The target is a cytoplasmic protein.

Target sequence: MSTDLSALHRRSSHHRYEVEKSVECGCFHCLAIYPPEEIVEWIDQDQTALCPRCKIDSVIGFDSPVSVDLLGQMRDYWFSTQ

Starting binder sequence: SLNLSPEERERFEKQVERGLRILEAKKASPKVIRIFLEKAKENGVELVKKMDDDDLRVFMKKLAMEVIKEYQ

Predicted complex (target, then binder):
Amino acid sequence: MSTDLSALHRRSSHHRYEVEKSVECGCFHCLAIYPPEEIVEWIDQDQTALCPRCKIDSVIGFDSPVSVDLLGQMRDYWFSTQ
Amino acid sequence: SLNLSPEERERFEKQVERGLRILEAKKASPKVIRIFLEKAKENGVELVKKMDDDDLRVFMKKLAMEVIKEYQ
């Protein structure tokens, strides 16, 4: 079974409920990791988080500590120029 | 510029903004930004009528990355 990077991408929008309940958030554009309380800007009628560091709608909330490897795979798939 | 209802236009413009945020983060030149906008508009009417918001979001993100790769 492969990691479904498209399914995970869907979790980066319209996800405020998930983000507010999360233990940690990670951004798969800039790889920053932070608690959900650092998120200060929302779009999609305040339902989609923008990363407080890079301002991209690429934030995922996790109910456990963020996997750096998973964030890196998402970055490579969605934002690599190679 | 498009034959879109007000609702369809709002959906289209929202998703274009996601692409623009990527271009800004990648420090895209004005030329690259114009190419992105031209390509988004060329497809916008058909796509906004056929795709849900998630598919449009994916399309716009992929388009922004393609334009950066090819023209920047």

All structures and binding effects described here are model predictions, and experiments might show something different.

## Trial 1: positions 18, 26 and 65

The binder edits R18Y, K26R and M65K are strongly disfavored by the calculation. In the starting design, R18 forms salt bridges with target D44 and D57, K26 grazes target H29 and F79, and M65 rests against F79. The variant cannot be placed reliably, perhaps because it gives up both charge pairing and nonpolar contact. The starting binder remains the working design.

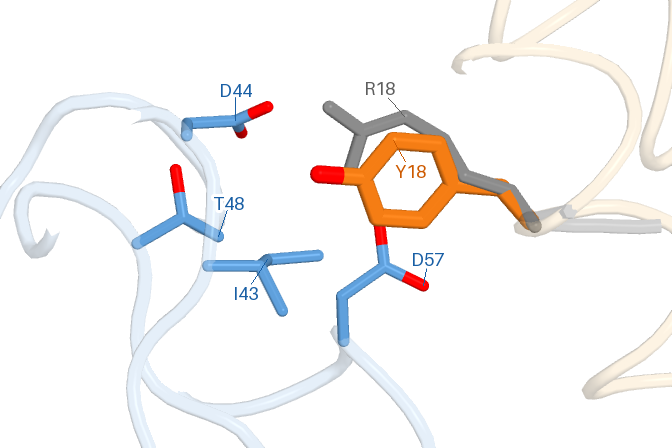
R18Y is overlaid on the earlier pose near target D44 and D57, with the old side chain gray, the new one orange and target residues blue. These views use one predicted model apiece and draw its polar contacts as dashes; a bond that most other predictions lack is treated as absent in the text.

## Trial 2: positions 18, 21 and 25

With R18K, R21L and A25K, the design is expected to be a much weaker binder. These first-helix positions originally meet the target's D44/D57 pair, L50 and I56, respectively. Lysine may be too large for the space alanine occupies, but no dependable binding geometry emerges to distinguish the edits.

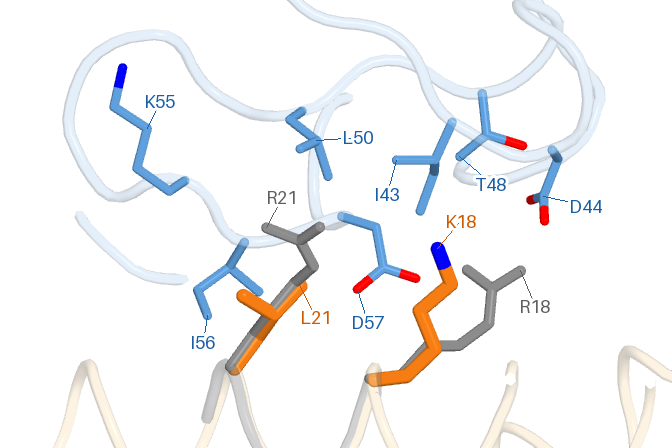
R18K and R21L are overlaid on the earlier pose beside target D44, L50 and D57.

## Trial 3: positions 58 and 62

Combining V58T and K62F is expected to reduce affinity sharply. Both original residues lie on the binder's third helix, against target W78. Disturbed packing around that ring is a possible cause, although the new contacts are unresolved.

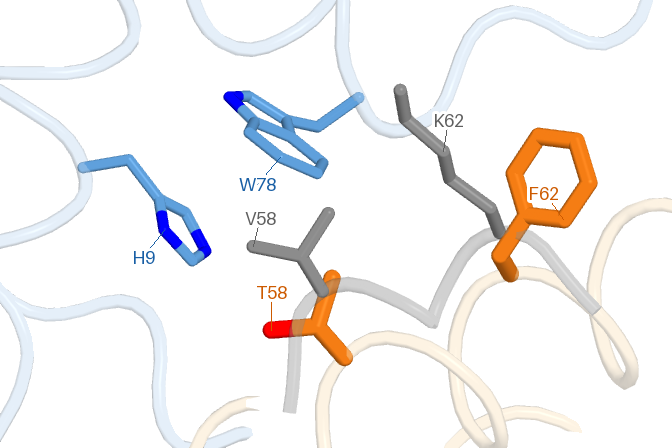
V58T and K62F are shown with target H9 and W78.

## Trial 4: positions 22 and 26

The calculation disfavors I22V with K26N. Valine keeps the contact with target F79 and adds I56, while N26 only brushes target H29. Despite gains elsewhere, binder R57 loses its hydrogen bond to the target S12 backbone and its packing against S13, which may contribute.

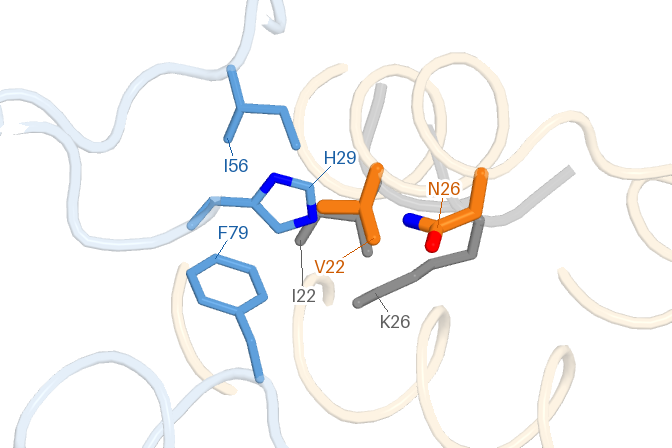
I22V and K26N appear beside target H29, I56 and F79.

## Trial 5: positions 26 and 61

K26L and K61Y are expected to give a weaker binder. L26 stays peripheral. Y61 exchanges lysine's hydrogen bond to target H9 for bonds to D57 and contact with F79. These plausible replacements do not readily explain the decline.

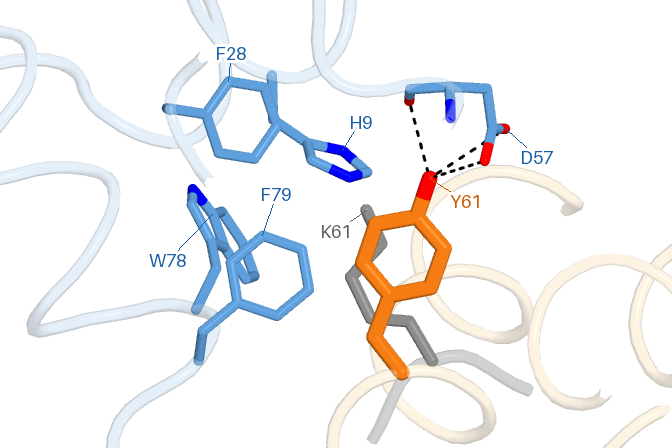
K61Y is shown among target H9, D57 and F79.

## Trial 6: positions 22, 54 and 61

Together, I22M, D54R and K61Q are heavily disfavored by the calculation. The original residues contact target F79, R10 and H9, respectively, and the variant's placement is uncertain. An arginine at 54 could repel target R10, but that edit is not tested alone.

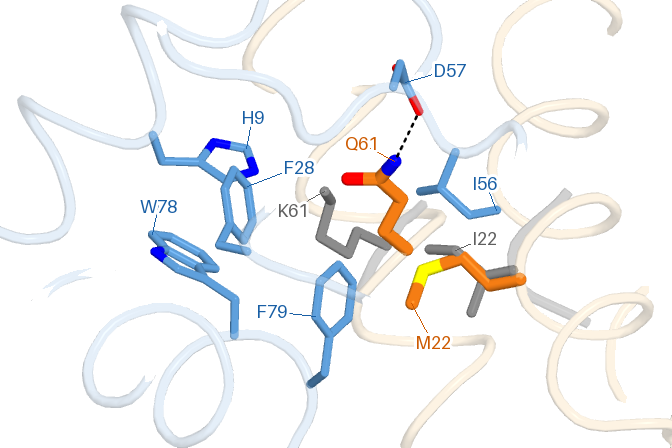
K61Q and I22M appear with target H9, I56, D57 and F79.

## Trial 7: positions 18 and 68

A large drop in affinity is expected from R18Y with I68V. Tyrosine hydrogen-bonds to target D44 and lies against I43 and D57, but cannot replace arginine's salt bridges. V68 loses a marginal contact with target T81, and binder R57 disengages from target S13. The result suggests that the acidic patch prefers a positive partner.

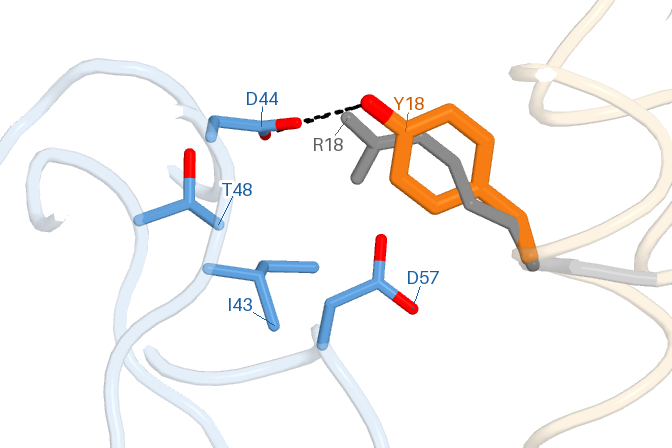
R18Y is drawn beside target I43, D44 and D57.

## Trial 8: positions 22, 26 and 58

The variant carrying I22F, K26E and V58A is expected to bind more weakly. F22 spreads across target H29, I56 and F79, E26 hydrogen-bonds to H29, and A58 touches target H9 and W78. Binder R18 and R57 both lose contacts, so accommodating these edits may compromise the neighboring polar network.

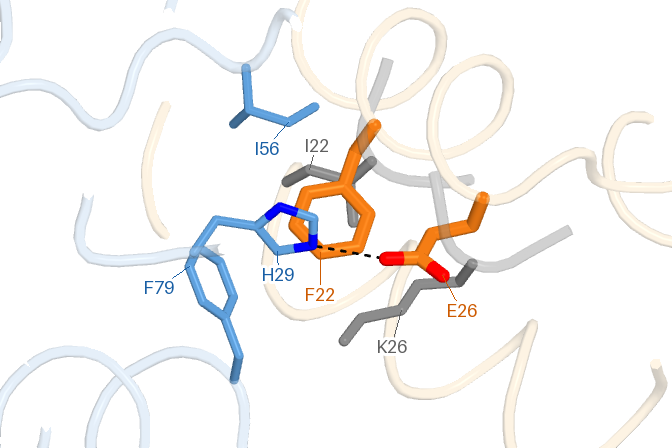
I22F and K26E are shown with target H29, I56 and F79.

## Trial 9: positions 22, 26 and 58

I22V, K26R and V58I leave predicted affinity essentially unchanged, and are not carried forward. V22 and I58 add contacts with target I56 and H9, respectively. R26 hydrogen-bonds to target H29 but approaches the positively charged target R75. That repulsion, and contacts lost by binder R57, may offset the gains.

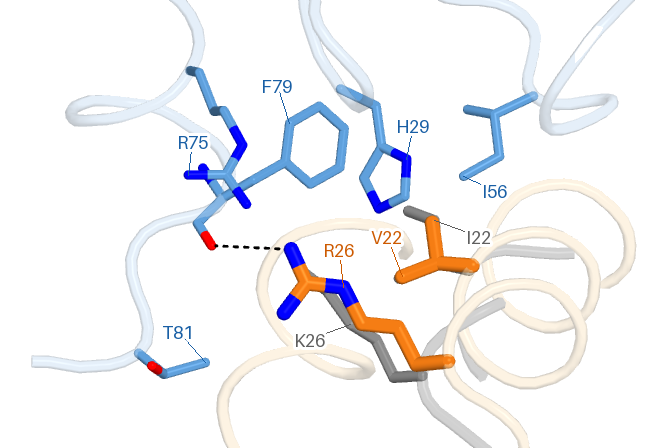
K26R and I22V appear near target H29, I56, R75 and F79.

## Trial 10: positions 14 and 25

The calculation strongly disfavors K14R with A25G. K14 has no stable target partner, whereas A25 sits against target I56. Glycine removes that methyl group and tends to destabilize helices, a reasonable explanation that stays tentative without a reliable model of the complex.

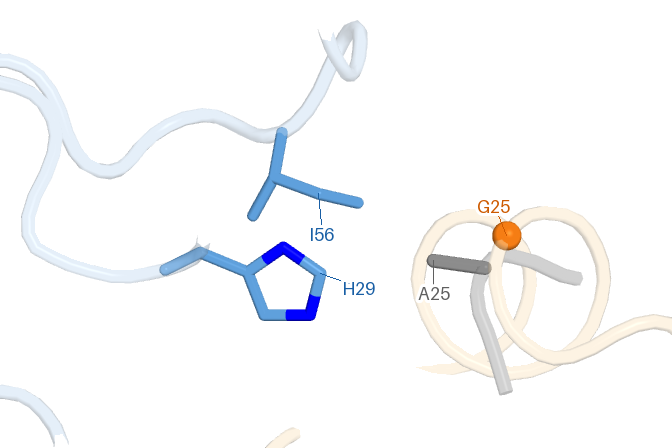
A25G is shown beside target H29 and I56.

## Trial 11: positions 54 and 62

D54F and K62F are expected to enhance affinity greatly, and this variant becomes the working design. Where aspartate meets only target R10, F54 lies across H9, R10 and S13, suggesting that this polar surface accepts a broad aromatic ring. F62 has no persistent contact here to replace lysine's with target W78. Binder R57 also takes over the salt bridge to target D44 from binder R18. The contacts point toward F54, though the two edits are not separated.

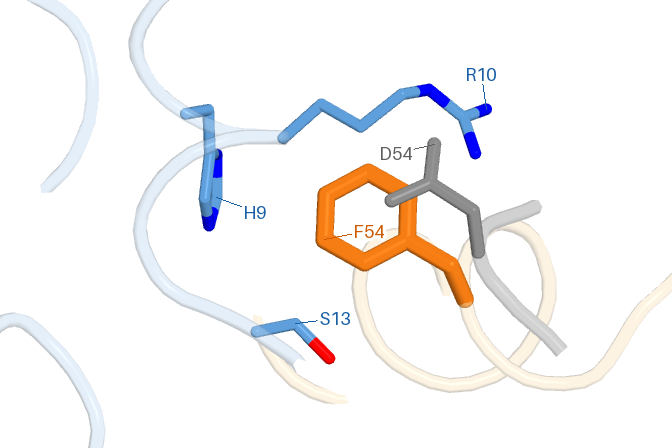
D54F is drawn with target H9, R10 and S13.

## Trial 12: positions 54 and 61

Relative to the new working design, F54Y with K61Q is disfavored by the calculation. Tyrosine gains a hydrogen bond to target H9 but leaves S13. In the working design K61 forms a salt bridge with target D57, to which neutral glutamine offers only a hydrogen bond. Either loss could matter.

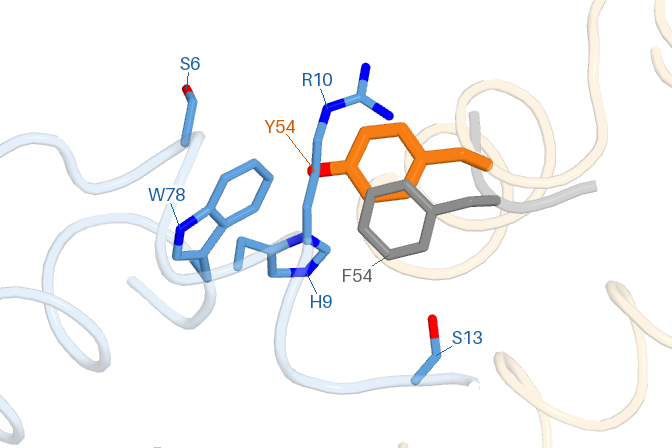
F54Y appears among target H9, R10, S13 and W78.

## Trial 13: positions 10, 17 and 54

Introducing E10K, E17K and F54D is expected to reduce affinity. Binder positions 10 and 17 make no lasting target contact before or after, while the restored aspartate only skims target R10 and S13. This supports a role for the phenyl ring, although the two charge reversals could act indirectly.

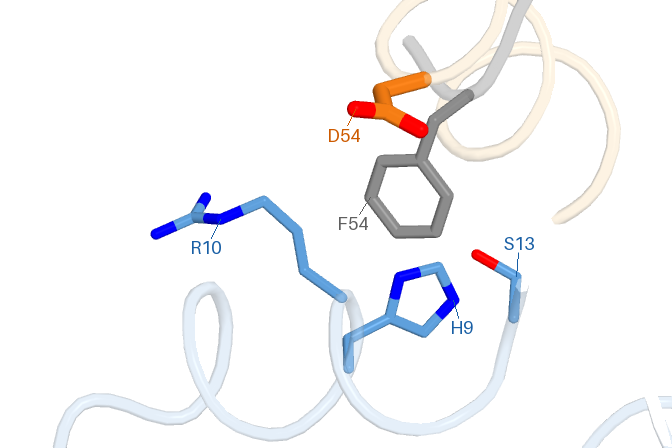
F54D is shown against target H9, R10 and S13.

## Trial 14: positions 18, 58 and 61

The calculation favors R18K, V58T and K61H, and all three enter the working design. K18 keeps the positive charge, pairing with target D44 instead of D57. T58 retains contact with target W78 and hydrogen-bonds to H9, while H61 trades lysine's salt bridge for hydrogen bonds linking target H9 and D57. Better polar pairing around H9 may outweigh the packing that binder F54 loses. R18K and V58T each appear earlier in disfavored combinations, so the accompanying residues evidently matter.

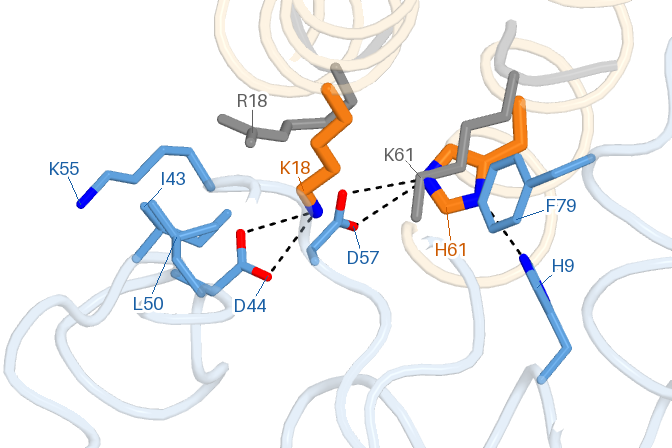
R18K and K61H appear with target H9, I43, D44 and D57.

## Trial 15: positions 22, 61 and 62

A much weaker binder is expected from I22E, H61Q and F62N. In the working design, I22 lies against target I56 and F79, H61 links target H9 and D57, and F62 now meets target Y77 and W78. The variant has no trustworthy bound arrangement, plausibly because charged and polar groups replace residues facing hydrophobic surfaces.

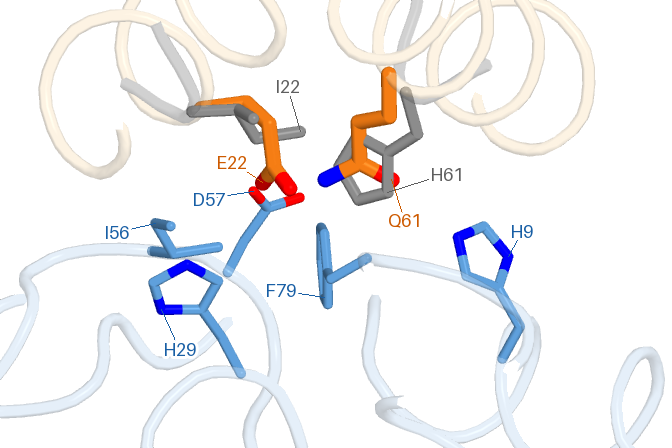
H61Q and I22E are overlaid on the earlier pose near target H9, I56, D57 and F79.

## Trial 16: positions 65, 68 and 69

M65S, I68Y and K69H are expected to lower affinity substantially. S65 still touches target F79 and bonds to the W78 backbone, but offers less nonpolar surface than methionine. Neither Y68 nor H69 keeps contact with target T81, and binder K26 loses hydrogen bonds to target H29 and the F79 backbone. This end of the interface appears to loosen.

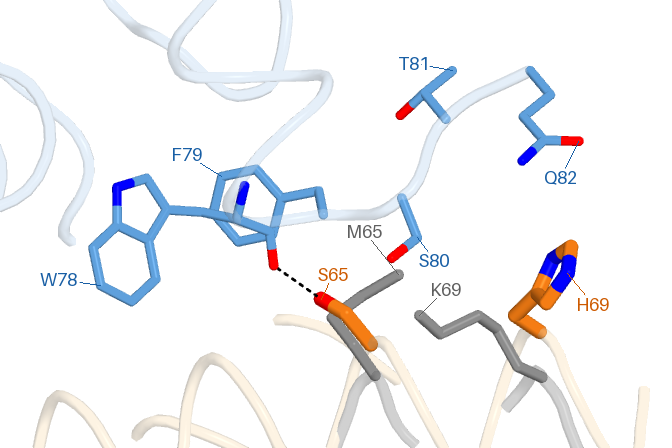
M65S and K69H are shown along target W78, F79, S80, T81 and Q82.

## Final design and target preferences

The best design is that of trial 14, which carries R18K, D54F, V58T, K61H and K62F and is expected to be a much stronger binder than the starting design.

Final binder sequence: SLNLSPEERERFEKQVEKGLRILEAKKASPKVIRIFLEKAKENGVELVKKMDDFDLRTFMHFLAMEVIKEYQ

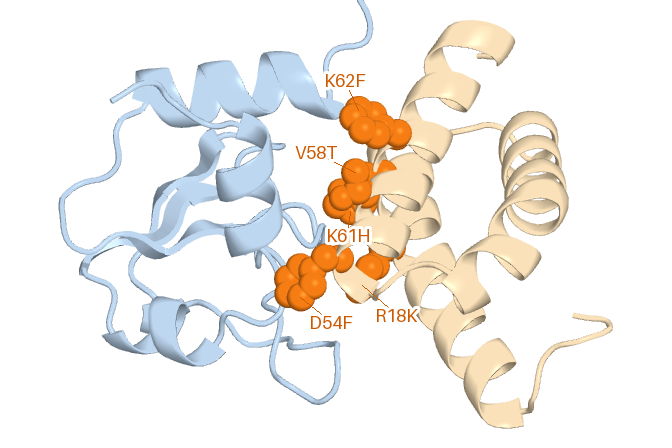
The final complex shows the target in pale blue and the binder in pale orange, with side chains that differ from the start as orange spheres.

On the binder's first helix, the predictions favor a positive residue at 18 for the target's D44/D57 patch, an aliphatic side chain at 22 against I56 and F79, and alanine at 25 beside I56. Binder R21 adds packing against target I43 and L50, and binder K26 bonds to target H29 and the F79 backbone.

On the third helix, they favor phenylalanine at 54 beside target R10, and threonine at 58 with histidine at 61 as hydrogen-bond partners for target H9. Binder R57, never edited, ties together target H9, S12, S13 and D57. Nonpolar residues at 62 and 65 cover the target's aromatic Y77–F79 stretch, with binder K69 against target T81.

The predictions argue against removing the charge at 18, an acid at 22, glycine or lysine at 25, charged residues at 54, glutamine or tyrosine at 61, and polar replacements at 65. These preferences are inferred from combined edits, and additional contacts alone do not reliably signal higher predicted affinity.